# Shaping a minibinder against the pollen allergen Hol l 1

Our target is Hol l 1, a major pollen allergen of the grass Holcus lanatus. The site we are looking at combines an acidic patch, exposed aromatic side chains and a loop carrying a lysine.

Target sequence: IAKVPPGPNITATYGDEWLDAKSTWYGKPTGAGPKDNGGACGYKDVDKPPFSGMTGCGNTPIFKDGRGCGSCFEIKCTKPESCSGEPVTVHITDDNEEPIAPYHFDLSGHAFGSMAKKGEEQKLRSAGELELKFRRVKCKYPDGTKPTFHVEKGSNPNYLALLVKYIDGDGDVVAVDIKEKGKDKWIELKESWGAVWRVDTPDKLTGPFTVRYTTEGGTKGEAEDVIPEGWKADTAYEAK

Starting binder, 64 residues: MEKEPHVTKKRLKDIVDQTERFLKLQGGTNEEPLTFLDDIATGALTDAEILEEHDKILDKYGDQ

The predicted pose of the binder on its target:
């Protein structure tokens, strides 16, 4: 039962130092993963914009039991020869259950291949495993991407679960609060799993809700009335 | 290199808590949630089966 000891947790600090990791890849060469794309963060369809397959599974110090969901990392490789040496950015969307190093990224085939020299992507994938350099960076989604709050399937006025997606900057969310329109009180949601936050309440919550989130580095965002009265489960609501 | 569905401990706890909540709201007698919870407790289901069955529970009971 001797497991590879993890490295220290990666926090929302942004220096110029590169750290060492092992990299592997999963799924199809151009894909982002298996069926439902239901990684441990709860994001679906990670092969589509805005993640566009630039995703990976991090081991314990990166995934942080869900708290690292949505964090961003620059990664690069210089060996083997097919490595370009140029960094690319990936989003953490899943956990890595069987790490082979203190830091281990198990990347989508698309993200792994993107570290290669142009035209050498499949040659790089054939190596299967490589050493990479990584550092935590701020997330930057394509222009027009809005913070998005998915009301999870099974939510009702007594149980509200929100998946928080596409947060710029630190990327990883460490607190979520909601406030009903016309009320003065913020309700703190509890971490459920991955990037999903929830509240269980005997008092029905009907909305509209303003959602406030706090990132690991302390930045707050607020989306006024983003979840409307009459909201529906299994529905995404975009900030303005 | 295929990555199969994986249910983390936190996700499983959420699935169980939510299923138990549905059962309590329905008076504790509905066969499908009871069977599902028993199957989880005895280790009878793979992670993929847990996710599939939970989705069925949500479809039937999730809207109140």
């Amino acid at each position: 039962i001797a497991k590879v000891p993890p490295g220290p947790n990666i926090t929302a600090t942004y220096g110029d130092e590169w750290l060492d990791a092992k990299s592997t890849w999963y799924g199809k060469p151009t894909g982002a993963g298996p069926k439902d794309n239901g990684g441990a963060c709860g994001y679906k369809d990670v092969d589509k914009p805005p993640f566009s397959g630039m995703t990976g599974c991090g081991n314990t110090p990166i995934f942080k039991d869900g708290r690292g969901c949505g964090s961003c990392f620059e990664i690069k490789c210089t060996k083997p020869e097919s490595c370009s040496g140029e960094p690319v950015t990936v989003h953490i969307t899943d956990d890595n259950e069987e790490p082979i190093a203190p830091y281990h990224f198990d990347l989508s085939g698309h993200a792994f291949g993107s570290m290669a020299k142009k035209g050498e992507e499949q040659k790089l994938r054939s190596a299967g495993e490589l050493e990479l350099k990584f550092r935590r960076v701020k997330c930057k989604y394509p222009d027009g991407t809005k913070p998005t709050f998915h009301v999870e399937k099974g939510s009702n006025p007594n149980y509200l679960a929100l998946l928080v997606k596409y947060i710029d900057g630190d990327g990883d969310v460490v607190a979520v609060d909601i406030k009903e329109k016309g009320k003065d009180k913020w309700i703190e949601l509890k971490e459920s799993w991955g990037a999903v936050w929830r509240v269980d309440t005997p008092d029905k919550l009907t909305g509209p809700f303003t959602v406030r989130y706090t990132t690991e580095g302390g930045t707050k965002g607020e989306a006024e009335d983003v979840i409307p009265e009459g909201w529906k489960a299994d529905t995404a609501y975009e900030a303005k | 290199m295929e990555k199969e569905p994986h249910v983390t401990k936190k996700r499983l706890k959420d699935i169980v808590d939510q299923t138990e909540r549905f059962l309590k709201l329905q008076g504790g007698t509905n066969e499908e949630p009871l069977t599902f919870l028993d199957d989880i407790a005895t280790g009878a289901l793979t992670d993929a089966e847990i996710l599939e069955e939970h989705d069925k529970i949500l479809d039937k009971y999730g809207d109140q």

The binder's N-terminal loop lies near the target's D94, its first helix crosses the target's W193 and Y159, and its third helix meets the target's K153. Keep in mind that every structure and binding effect here is computed, not measured. Each round makes replacements in the best design so far, the current lead.

## The first helix and the N-terminal loop

Round 1 tries Q18R+P33L+H54F+G62P. The binder's Q18 hydrogen-bonds to the backbone of target G154 and rests against Y159. Binder G62 grazes the target, while P33 and H54 make no lasting contact. For this variant, binding probably persists unchanged, so we keep the starting design. R18 also reaches the backbone of target K153, but the N-terminal loop loses contacts, perhaps offsetting that gain.

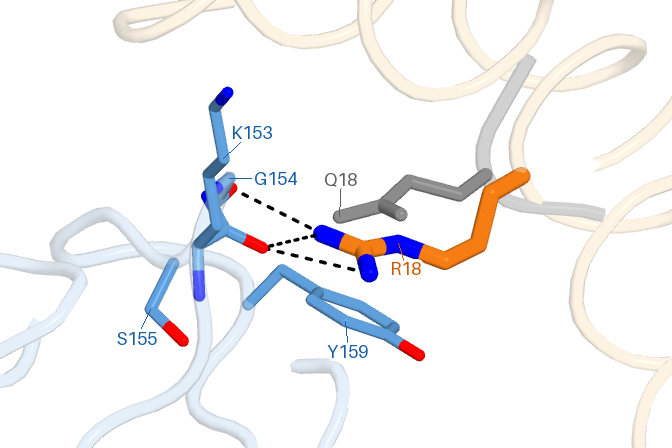
Q18R near target K153, G154 and Y159, with the old side chain gray, the new one orange and target residues blue. Throughout, dashed lines are the polar contacts of just the one model drawn; only those that persist from model to model count as bonds in the text.

Round 2 takes Q18R alone, replacing the same glutamine beside target G154 and Y159. Affinity is estimated to be higher than the current lead's, and we carry Q18R forward. Arginine keeps both contacts, and the backbones of binder G62 and Q64 now hydrogen-bond to target N156. The benefit may come partly from a better seated tail.

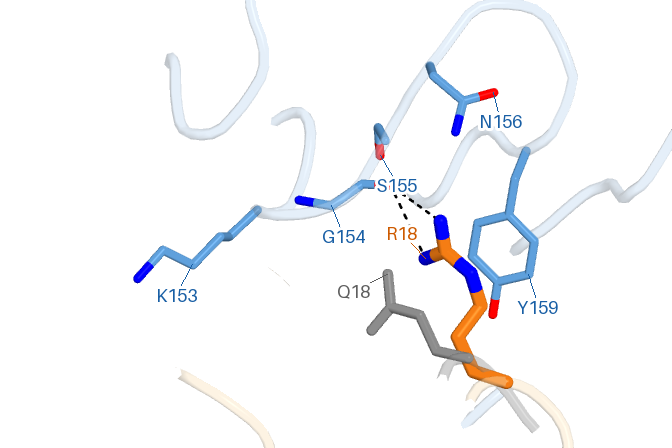
Q18R beside target G154, N156 and Y159.

Round 3 brings H6R+D55G+Q64H. In the binder, H6 touches target D95 and E97, D55 forms a salt bridge with target K153, and Q64 bonds to target N156. Introducing these replacements sharply lowers predicted affinity, and we discard them. R6 pairs with the acidic patch, but the bridge from position 55 and the bond from 64 disappear. Those losses may outweigh the gain, though we cannot separate the replacements.

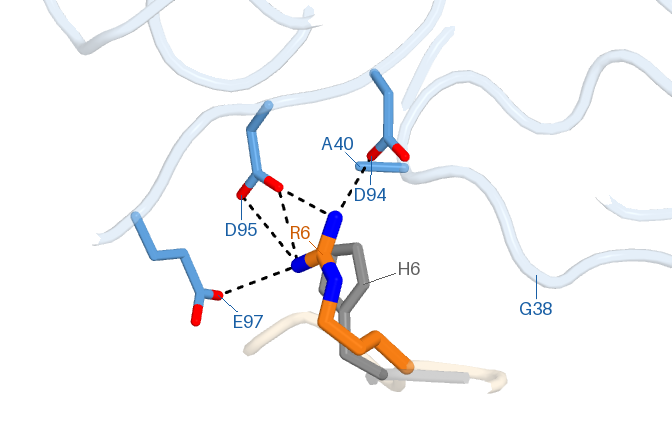
H6R among target D94, D95 and E97.

Round 4 is K3R. The binder's lysine lies against target Y26 and C57 and pairs with D94. Binding probably stays about the same, so the current lead stands. Arginine adds salt bridges to target D95 and D106. Exposed charges give up water to pair, which may explain why extra bridges bring so little.

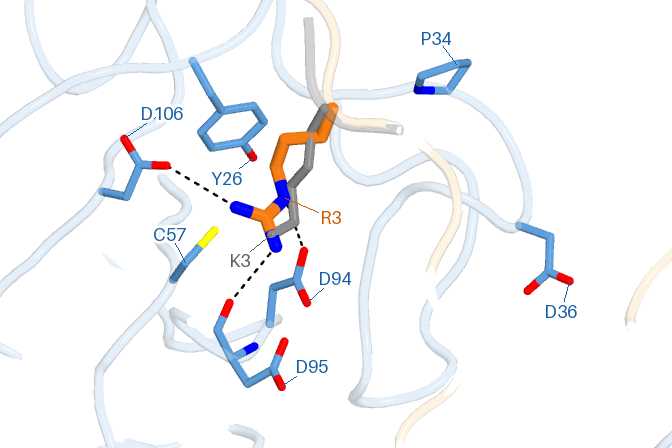
K3R with target Y26, C57, D94, D95 and D106.

Round 5 tries D14A+L34I+D38K. Binder D14 hydrogen-bonds to target S192, leans on W193 and pairs with R198. L34 and D38, on the binder's second helix, have no regular target partner. Estimated affinity is close to that of the current lead, which we retain. Alanine only brushes target S192 and W193, suggesting that the aspartate's contacts contribute little overall.

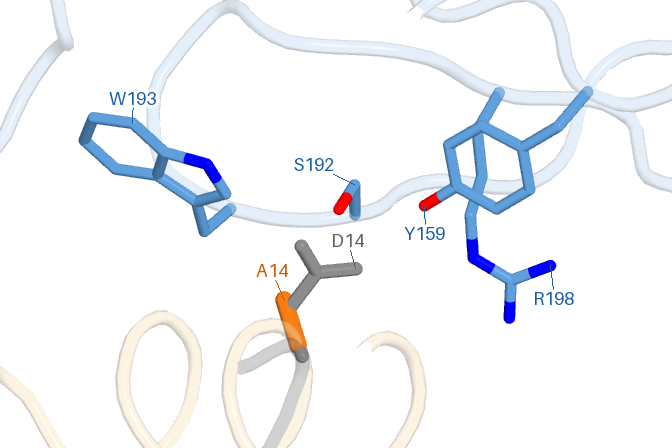
D14A facing target S192, W193 and R198.

Round 6 combines K3R+E20K+P33L+H54F. Of these binder residues, only K3 engages the target, around Y26, C57 and D94. The combination slightly raises predicted affinity and becomes the current lead. R3 again adds bridges to target D95 and D106, while the others stay out of contact. Since K3R alone made no clear difference, we cannot assign this small gain to any one replacement.

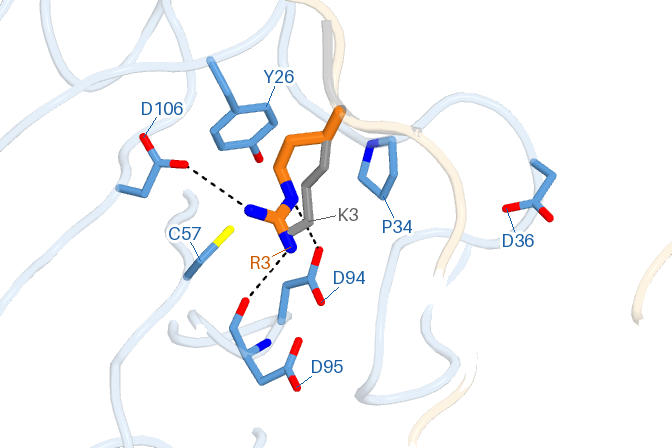
K3R beside target Y26, D94, D95 and D106.

Round 7 tests R3I+R18Q+D59Q. Binder R3 sits in the acidic patch, R18 meets target G154 and Y159, and D59 pairs with target K153. Binding probably deteriorates greatly, and we keep none of this. The binder can no longer be placed reliably, so we have no new contacts to read. Removing charged groups from several parts of the interface at once is a plausible cause.

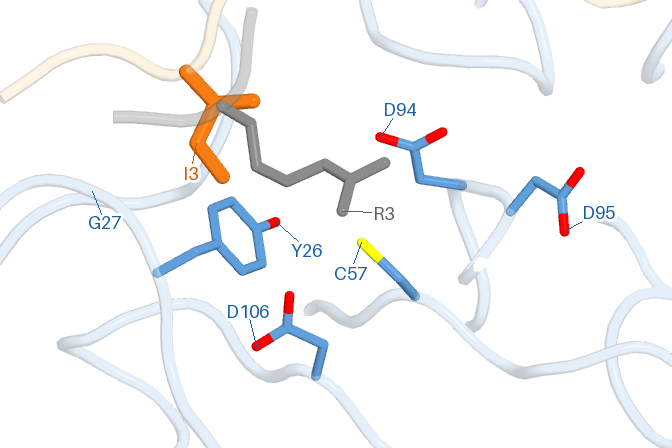
R3I with target Y26, C57, D94 and D106.

## Around the target's W193, K153 and D94

Round 8 makes D14A+D38K+E53K. Binder D14 contacts target Y159, S192, W193 and R198, whereas D38 and E53 have no stable partner there. Affinity is estimated to exceed the current lead's, so all three go forward. A14 makes only glancing contact and neither lysine engages the target, so contacts do not explain the gain. A more positive overall charge might help. It is tempting to credit E53K, but the background also differs from round 5.

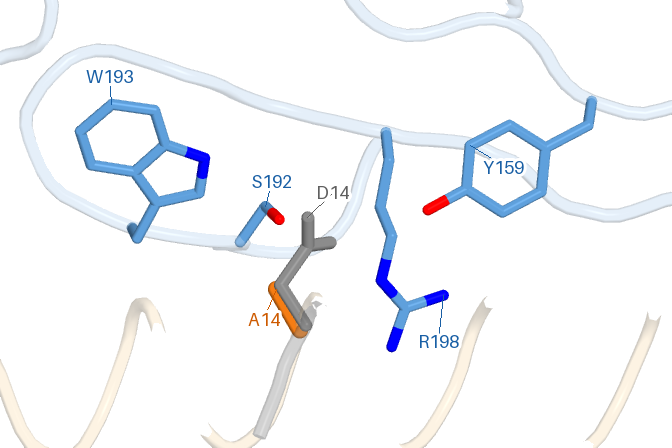
D14A near target Y159, S192, W193 and R198.

Round 9 is D59K, reversing the charge of a binder residue paired with target K153. The replacement is predicted to preserve affinity, and the current lead stays. K59 finds no lasting partner, and binder L58 slips away from target K153. This salt bridge appears dispensable, perhaps because a flexible lysine can turn away from a like charge.

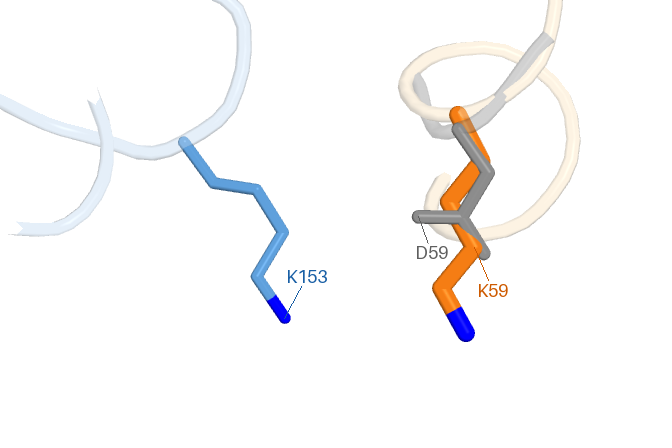
D59K and target K153.

Round 10 tries R11H+K13E+A14Q. Binder R11 rests on target W193, A14 skims S192 and W193, and K13 has no persistent contact. Binding probably remains much as it was, and we leave these behind. H11 still lies against the tryptophan, and Q14 hydrogen-bonds to target S192 and R198. Once more, polar contacts from position 14 seem to add little.

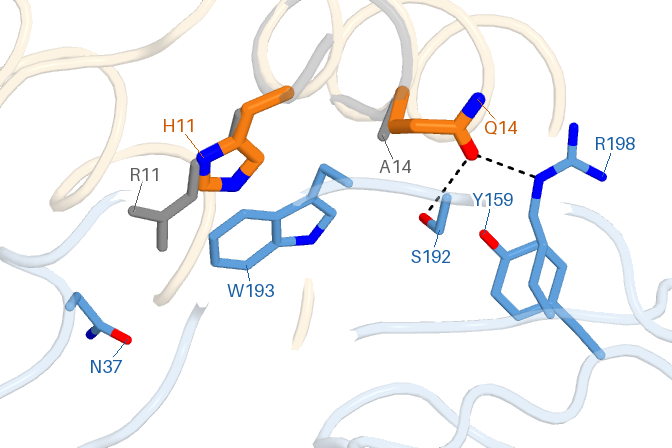
A14Q and R11H around target S192, W193 and R198.

Round 11 is R3K. Here the binder's arginine touches target Y26 and C57 and bridges to D94 and D106. Estimated affinity is similar to the current lead's, so R3 remains. Lysine loses target D106 but keeps the other partners. Either long, positive side chain apparently serves, offering a hydrocarbon stem for packing and a charged tip for D94.

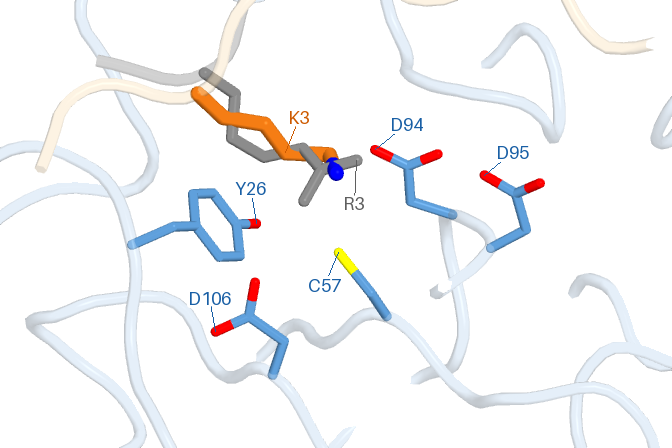
R3K beside target Y26, C57, D94 and D106.

## The C-terminal tail and the helical faces

Round 12 brings T29K+D39N+K53E+D63G. Binder D63 lightly touches target N156, and the others have no sustained contact. Introducing this set lowers predicted affinity severely, and we drop it. No dependable bound arrangement emerges, so contacts cannot tell us why. Glycine might loosen the tail, or reversing the charge at 53 might matter, but neither is isolated.

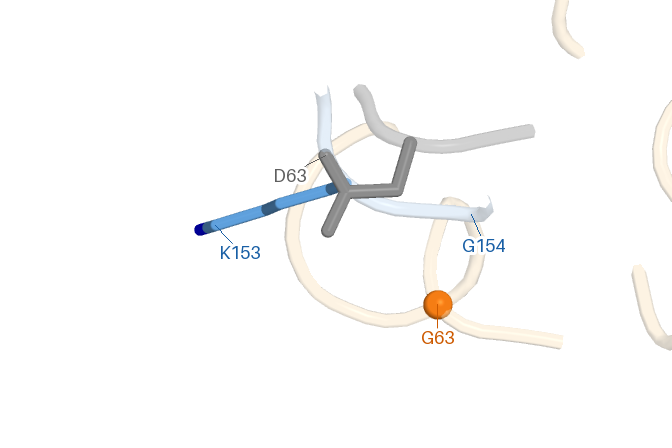
D63G near target K153 and G154, with the old binder laid onto the new pose.

Round 13 tests R11H+K13E+L34K. Among these binder residues, only R11 has a regular target partner, W193. Binding probably holds steady, and the current lead is unchanged. Histidine again takes over that contact, suggesting that its ring can substitute for arginine against the tryptophan. E13 and K34 stay clear of the target.

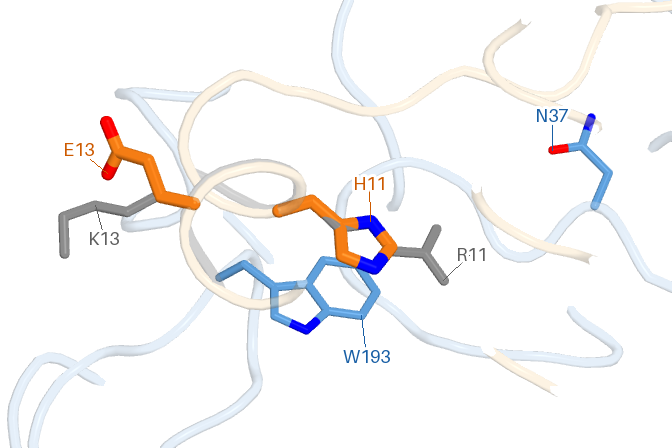
R11H and K13E with target N37 and W193.

Round 14 is L58W, at a leucine in the binder's third helix that nestles against target K153. Affinity is estimated to be far below the current lead's, so leucine stays. Tryptophan touches target K153 and G154, but binder G62 loses its bond to target N156, and binder R21 loses contact with target Y159. The bulky ring probably disturbs how its neighbours sit.

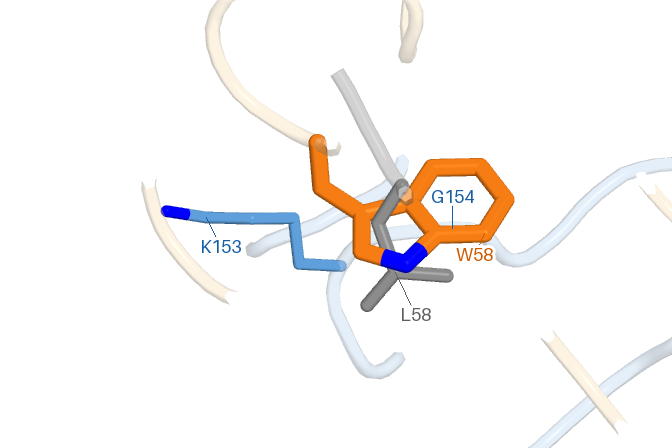
L58W against target K153 and G154.

Round 15 combines H6G+K10Y+R18L+D55W. Binder H6 bonds to target D94 and D95, while K10 bridges to target D65 and E191 and lies along W193. Binder R18 meets target G154 and Y159, and D55 pairs with target K153. Binding probably weakens drastically, and we set the variant aside. Its position on the target becomes uncertain, plausibly because these uncharged side chains cannot reproduce the former salt bridges and hydrogen bonds.

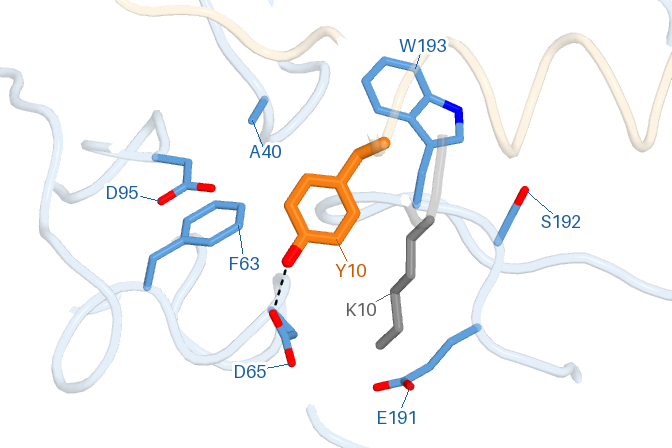
K10Y among target D65, E191 and W193.

## The whole interface

The best design comes from round 8 and carries K3R+D14A+Q18R+E20K+P33L+D38K+E53K+H54F. It is predicted to bind far better than the start, with a confidently modelled interface.

Final binder: MEREPHVTKKRLKAIVDRTKRFLKLQGGTNEELLTFLKDIATGALTDAEILEKFDKILDKYGDQ

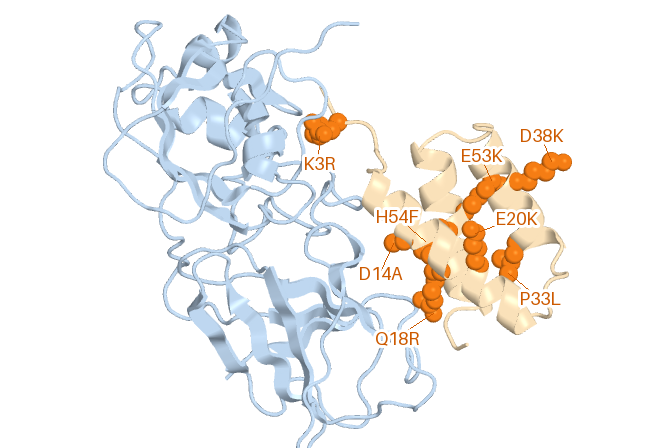
The final complex, with the target pale blue, the binder pale orange and side chains that differ from the start as orange spheres.

So what does this target want? The predictions favor arginine at binder position 18, beside target G154 and Y159, the only replacement that helps when tried alone. They accept lysine or arginine at 3 for the acidic patch, and arginine or histidine at 11 against target W193. At 58 they strongly prefer leucine to tryptophan.

The best design also keeps H6 bonded to the acidic patch, K10 between target D65 and E191, D55 paired with target K153, and its tail backbone against target N156. These look worth preserving, although they are only ever changed in combinations. Binder positions 14 and 59 appear forgiving. The predictions argue against crowding the target's K153 loop, stripping several charged contacts at once, or assuming that more contacts mean tighter binding.